# Fitting a helical minibinder to a Hyalangium adenylate cyclase

This site on an adenylate cyclase from Hyalangium poses a problem of charge. Its helical surface is crowded with arginine and lysine, whose flexible, positive side chains are well solvated, so a binder has to compete with water for them.

The target sequence, possibly one domain of the enzyme: MAPTSKKLARMTAVHGARKLTLHHLKRAAATVERLDDSRDTEALHDLRVELRHVRTYLRTYRKLFAGAVSAKSIEALRGFAHLTNPARDAEVHAAWLTQQSRARRSRSGAASRLRSNLTQHHAEHLQEIRERFTQDFPRLAHRLRRQVKRAKAPGKGRFGKYTAQKLRRLGQRLRQRLDRIQGPSDVERCHEARITAKRARYLLEPFEELHGAPKLLERLKALQDTLGDMHDLHVLTETLHGRSPELNSLASKAGRQLSSLYRQLQRRGFGKAGAQLDEAIAEGASTLRKAAKP

The starting binder, 89 residues long: SEEEDKREFLDAIDSLKKDYEDIIALAAEEDNEDAQKLARGNTRELIEDVRLDIKFFEIVKNYKYAEILRGIERLLRQLLYELEEKARS

Structure prediction before any mutation:
Amino acid sequence: MAPTSKKLARMTAVHGARKLTLHHLKRAAATVERLDDSRDTEALHDLRVELRHVRTYLRTYRKLFAGAVSAKSIEALRGFAHLTNPARDAEVHAAWLTQQSRARRSRSGAASRLRSNLTQHHAEHLQEIRERFTQDFPRLAHRLRRQVKRAKAPGKGRFGKYTAQKLRRLGQRLRQRLDRIQGPSDVERCHEARITAKRARYLLEPFEELHGAPKLLERLKALQDTLGDMHDLHVLTETLHGRSPELNSLASKAGRQLSSLYRQLQRRGFGKAGAQLDEAIAEGASTLRKAAKP
Amino acid sequence: SEEEDKREFLDAIDSLKKDYEDIIALAAEEDNEDAQKLARGNTRELIEDVRLDIKFFEIVKNYKYAEILRGIERLLRQLLYELEEKARS
Repeated sequence: MAPTSKKLARMTAVHGARKLTLHHLKRAAATVERLDDSRDTEALHDLRVELRHVRTYLRTYRKLFAGAVSAKSIEALRGFAHLTNPARDAEVHAAWLTQQSRARRSRSGAASRLRSNLTQHHAEHLQEIRERFTQDFPRLAHRLRRQVKRAKAPGKGRFGKYTAQKLRRLGQRLRQRLDRIQGPSDVERCHEARITAKRARYLLEPFEELHGAPKLLERLKALQDTLGDMHDLHVLTETLHGRSPELNSLASKAGRQLSSLYRQLQRRGFGKAGAQLDEAIAEGASTLRKAAKP
Repeated sequence: SEEEDKREFLDAIDSLKKDYEDIIALAAEEDNEDAQKLARGNTRELIEDVRLDIKFFEIVKNYKYAEILRGIERLLRQLLYELEEKARS
């Protein structure tokens, strides 16, 4: 990404949206090439990050891309992103189990067998991902690139002003979704909040040079990470529960960690801290809008 | 498939032709410095776009289309050189 935050904010809305989307699409395609190197342990993570950026911008700027980016291409991209979820889940769960066994120095039993199964499933999923992305993703990426490049949407103003409006709406929605969370086990509402925080962060990232943006990005990332860790522990608790006395004990431990994460969420997203977050998002949107002025 | 590759190639050529025509129209406005700047910038972007198309056809192992596009890239680089020389006087 070559332009400064101010230069990007002053582009026309469709020009800025194309530039961001094409940047991450190019990076996603390049990351697929890294999947062939089994020693590159970060390739899957980086691919997921780039796919999430592309999907976020296609959704956020969908009216700017209307008539150019087909629903078929958007759905195909969703399918590729979904394909990566089981490998990521297996990796996270295996890592958590490893951390628990180091604390106990346990080397056998049901937890060890589950960890071995997760590691094997991770390797199998990685192989499937590599095959599917290497074979089929380059054509999708090529088609999406040309579709995005063709997008025309005159009369939508400056990119920074357009994005500021979206960021302000995301801030209001984030508040609504956080307020709906009923407790640490409210998976659906935590998921909705996490996605909203992620979208806000991705809209702000290209403008990290603007005043206040780095601190706001840090706050949004901490919130997103807390919600993500809660999701992972909830799924893990469900996976462990009811299988054996050893796994039930680990499920109870995961449940206590989940409750601790919920308290972190409360400290970051509610009360005084929540009001400060809401104000920071509104100020970030205002700063971005002002940066779009000539 | 070969049919899919042909479709993608023809689509790329059609898009390239339209972009090229726009560049030439901008370059023809010889007394308009903003148009000359856009012509240079748009040519750089088109070269990069063609390079990405070349890479795609190499990945799908359709080397005949990749080679045609390399010829087009060479012509676009010559155009860029000429536009940049014109700016230096």

The structures and binding effects described here are computed, not measured, and may be mistaken. Every swap is made in the binder, and each trial is compared with the best design so far.

## The two contact helices and a loop

Trial 1. What does E8W+K55Y do? Binder Glu8, on helix 1, lies against target His142 and pairs with Arg143. Binder Lys55, on helix 2, forms a salt bridge with target Glu33.

Result: The combination is predicted to be very damaging and is dropped. No reliable bound arrangement emerges. Trading salt bridges for bulky aromatic rings may be the cause, though neither swap can be blamed alone.

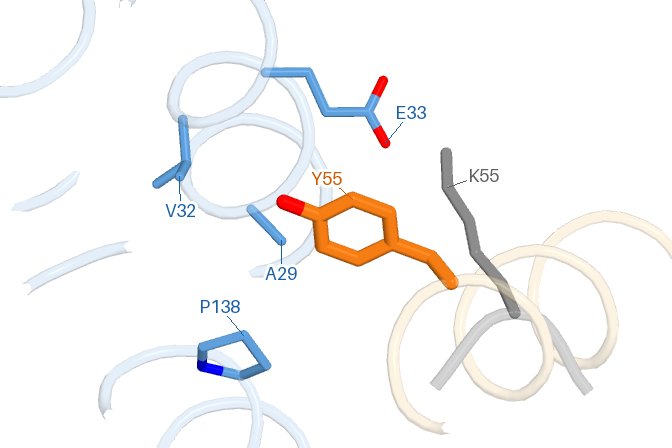
K55Y, with the old side chain gray and the new one orange, near target Ala29, Val32, Glu33 and Pro138 in blue. Only one of the repeated predictions is pictured each time, with dashes for its possible hydrogen bonds; only those that persist from model to model count as bonds in the text.

Trial 2. What about E8D, which shortens the acid touching target His142 and Arg143 by one carbon?

Result: The predicted effect is positive, and the swap is kept. Asp8 retains both contacts, rests against target Arg143 and adds a salt bridge to Arg139. The shorter side chain probably holds its charge where both arginines can share it.

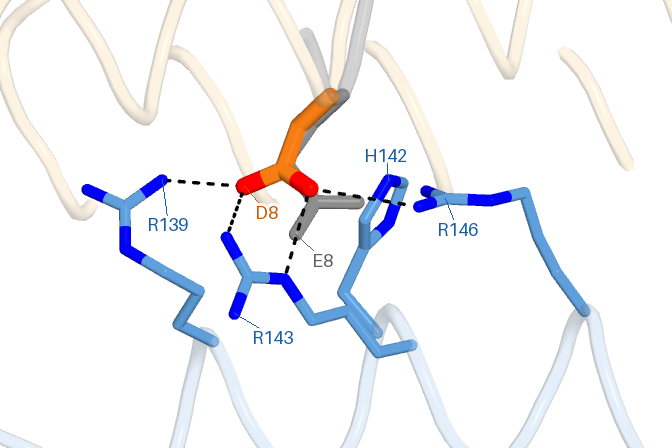
E8D beside target Arg139, His142, Arg143 and Arg146.

Trial 3. How does E30P fare? Binder Glu30 sits in a loop, without lasting contact with the target.

Result: The variant is inferior by the score and is set aside. Pro30 makes no stable contact either, so the interface offers no explanation. Proline may restrict the loop's backbone unfavorably.

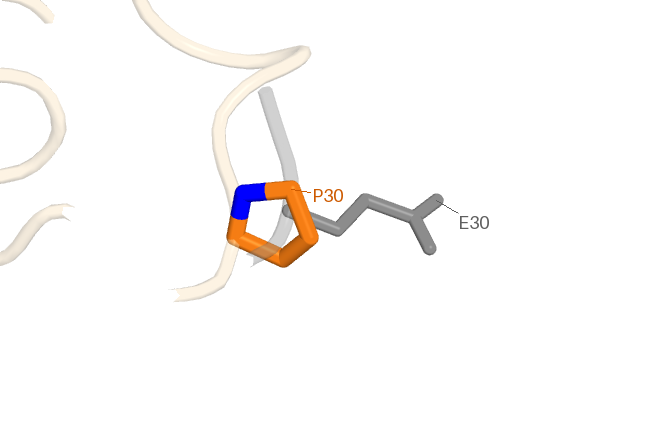
E30P, with no target residue near enough to draw.

## Helix 1 and the arginine cluster

Trial 4. Does D11H matter, given that binder Asp11 only grazes target Arg146?

Result: The swap is predicted to be tolerated, with about no change, and is not adopted. His11 finds no regular partner, which suggests that this position contributes little in this design.

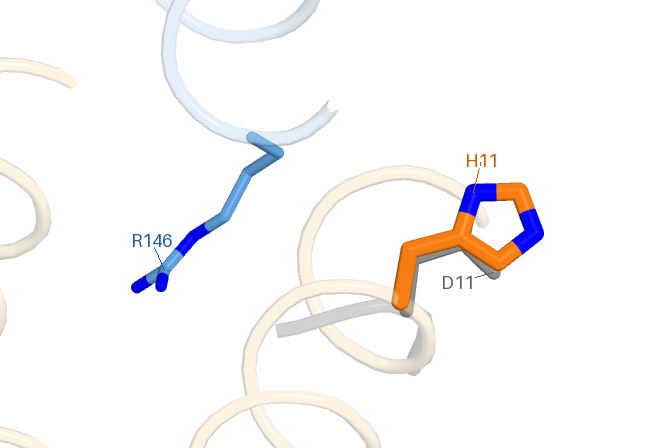
D11H near target Arg146.

Trial 5. What follows from D8R+K55R? Binder Asp8 bridges target Arg139 and Arg143 and touches His142, while binder Lys55 pairs with target Glu33.

Result: This design is far less likely to bind, by the model, and is discarded. It cannot be placed on the target with confidence. K55R preserves charge, so the likelier culprit is Arg8, a positive side chain facing target arginines.

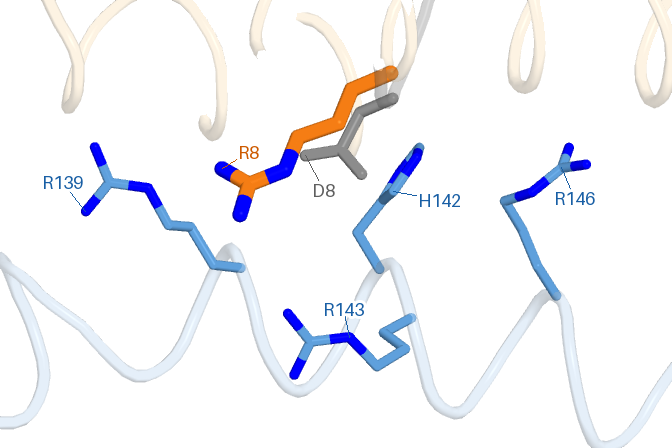
D8R among target Arg139, His142, Arg143 and Arg146.

Trial 6. And D5E+D8R+N42L? Binder Asp5 pairs with target Arg139, binder Asp8 engages target Arg139, His142 and Arg143, and binder Asn42, on helix 2, has no steady partner.

Result: The predicted effect is strongly negative, and nothing is kept. Again no dependable complex appears. The shared D8R points toward charge repulsion, although neither trial isolates it.

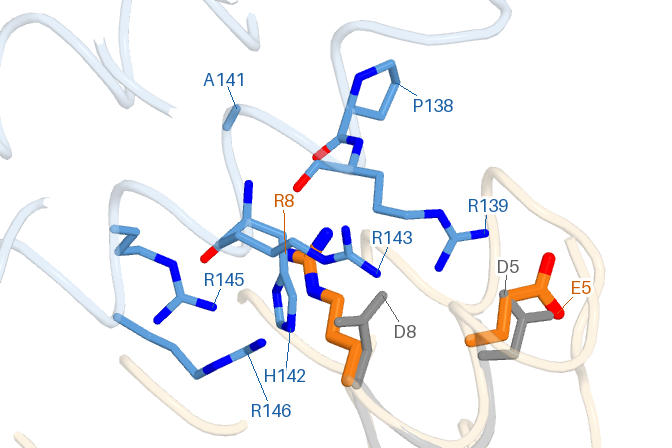
D8R and D5E laid onto the earlier design's pose, near target residues including Arg139, His142 and Arg143.

Trial 7. What comes of A12V+E29Q+V60I? In the binder, Ala12 on helix 1 brushes target Arg146, loop residue Glu29 has no stable contact, and Val60 on helix 2 brushes target Arg139.

Result: The set is predicted to be advantageous and is carried forward. Val12 now nestles against target Arg146, while Gln29 and Ile60 behave like their predecessors. Binder Asp11 gains a salt bridge to target Arg150, and Asp8 loses its packing against target Arg143. Valine may help by covering the arginine's hydrocarbon stem, but the credit cannot be divided.

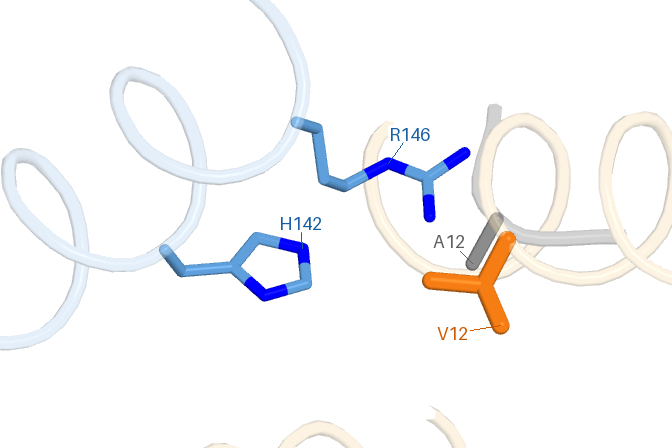
A12V next to target His142 and Arg146.

## Around target Arg139 and Arg145

Trial 8. What is the effect of D5H+D53F+I59E? Binder Asp5 pairs with target Arg139. On helix 2, Asp53 pairs with target Arg145 and Ile59 rests on target Pro138.

Result: The variant is far inferior by the score and is rejected. Its placement on the target is uncertain. Removing paired acids and putting a charge on a nonpolar contact could each contribute.

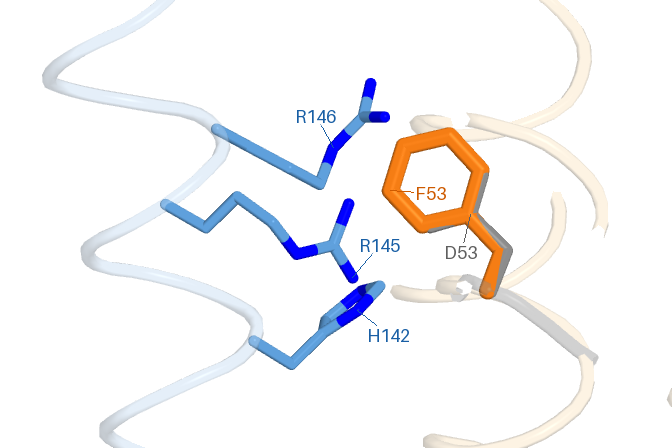
D53F laid onto the earlier design's pose, beside target His142, Arg145 and Arg146.

Trial 9. How does S1F+D8A turn out? Ser1, at the binder's tip, just reaches target Arg139, and Asp8 contacts target Arg139, His142 and Arg143.

Result: The pair is predicted to be highly damaging and is dropped. Phe1 leans on target Arg139, but Ala8 only skims His142, and binder Glu4 loses hold of Arg139. New contacts from binder Asp53 and Ile60 apparently cannot make up for the missing carboxylate.

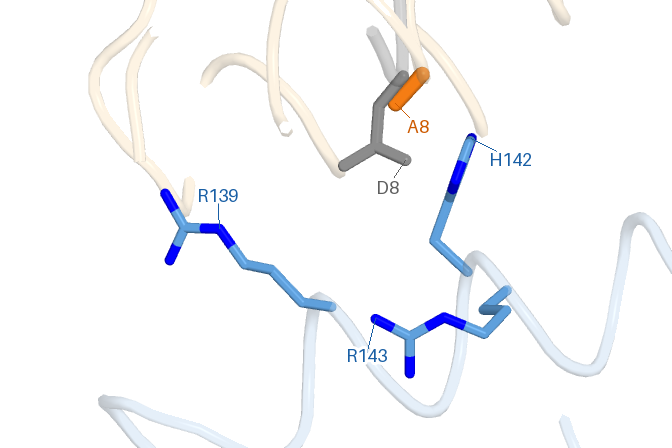
D8A facing target Arg139, His142 and Arg143.

Trial 10. What happens when D5N neutralizes an acid paired with target Arg139?

Result: The design is about as likely to bind, by the model, and Asp5 stays. Asn5 hydrogen-bonds to the same arginine, which may be enough here. Binder Glu45 gains a salt bridge to target Lys149, while binder Glu48 loses one to target Lys26.

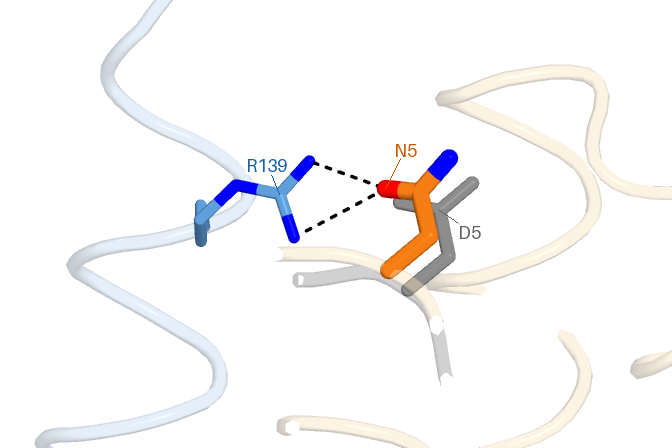
D5N beside target Arg139.

Trial 11. What does D8H do by itself, replacing the acid that meets target Arg139, His142 and Arg143?

Result: The predicted effect is large and negative, so Asp8 remains. His8 touches and hydrogen-bonds to target His142 but bridges neither arginine, and binder Glu4 loses both as well. Despite added contacts from helix 2, this lone swap suggests that negative charge at position 8 anchors helix 1.

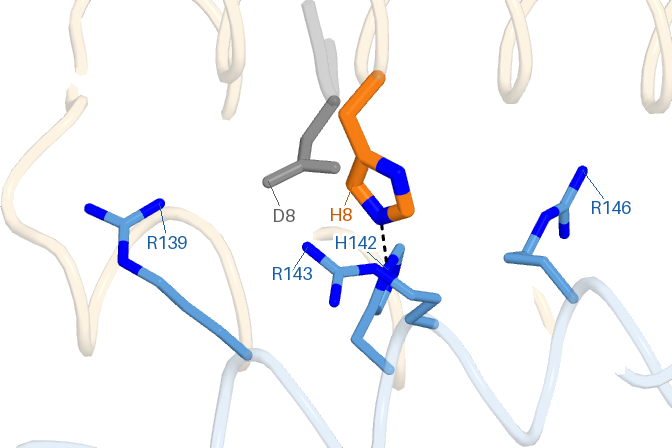
D8H with target Arg139, His142, Arg143 and Arg146.

Trial 12. How does shortening an acid with E4D play out? Binder Glu4 lies along target Arg139 and forms salt bridges with it and Arg143.

Result: The variant is roughly level by the score, and Glu4 is retained. Asp4 still touches target Arg139 but pairs only with Arg143, so length seems to matter little here.

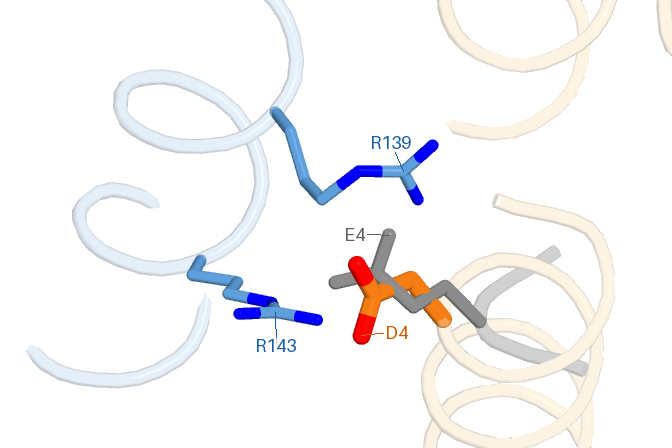
E4D near target Arg139 and Arg143.

## The flanks of the interface

Trial 13. What about D5E+D11K+L52E? Binder Asp5 pairs with target Arg139. Binder Asp11 now bridges target Arg146 and Arg150, with a backbone hydrogen bond to Arg146. On helix 2, Leu52 lies against target Arg145.

Result: Binding is much less likely, by the model, and the swaps are discarded. No convincing complex forms. Lys11 may repel the target's arginines and Glu52 may spoil a nonpolar contact, but their effects cannot be separated.

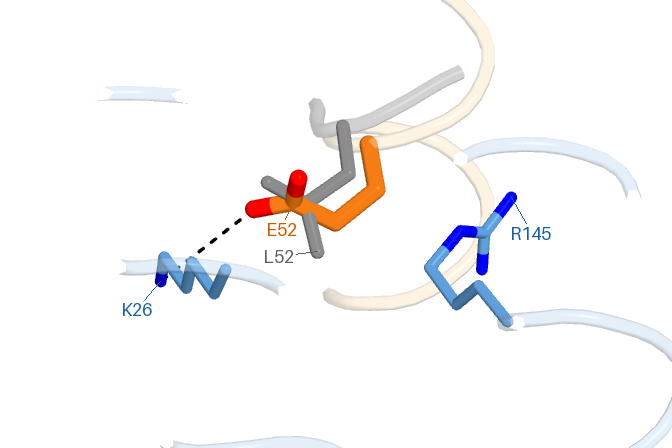
L52E near target Lys26 and Arg145.

Trial 14. What does R7K+L46K bring? Neither binder residue, Arg7 on helix 1 or Leu46 on helix 2, touches the target consistently.

Result: The variant is superior by the score, and both swaps are kept. Neither lysine makes a lasting contact. Binder Asp53 gains a salt bridge to target Arg146, while binder Glu4 loses one to target Arg139. These shifts do not clearly explain the gain.

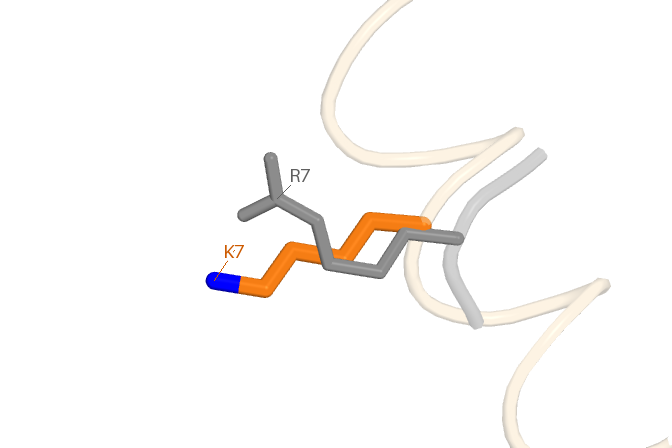
R7K, with no target residue close enough to appear.

## The whole interface

The best design overall carries R7K+E8D+A12V+E29Q+L46K+V60I. It is far superior to the start by the score, and its interface is predicted with confidence.

Its sequence: SEEEDKKDFLDVIDSLKKDYEDIIALAAQEDNEDAQKLARGNTREKIEDVRLDIKFFEIIKNYKYAEILRGIERLLRQLLYELEEKARS

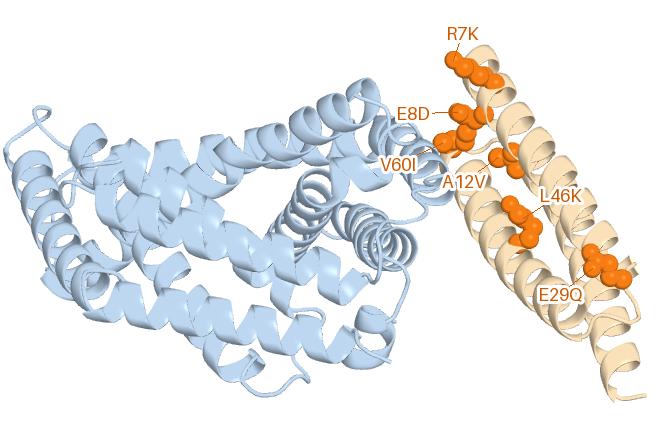
The final complex, with the target pale blue, the binder pale orange and side chains that differ from the start as orange spheres.

What does this target want from a binder? The predictions favor an acidic face on helix 1, centered on a short aspartate at position 8 that reaches target Arg139 and Arg143. Binder Glu4 and Asp5 support it, and tolerate aspartate and asparagine respectively. Binder Asp11 pairs with target Arg146 and Arg150, and the small, nonpolar Val12 covers Arg146.

On helix 2, the favored design sets Glu45 and Asp49 against target Lys149, Asp53 against target Arg145 and Arg146, and Lys55 against target Glu33. Its nonpolar Leu52 rests on target Arg145, Phe56 on target Pro138, Arg139 and His142, and Ile59 on Pro138. These roles come from modelled contacts, as none is tested by a single swap.

The predictions disfavor losing the acid at binder position 8 and placing proline at position 30. Less certainly, they also disfavor a positive residue at 11, aromatic rings at 53 or 55, and acids in place of Leu52 or Ile59.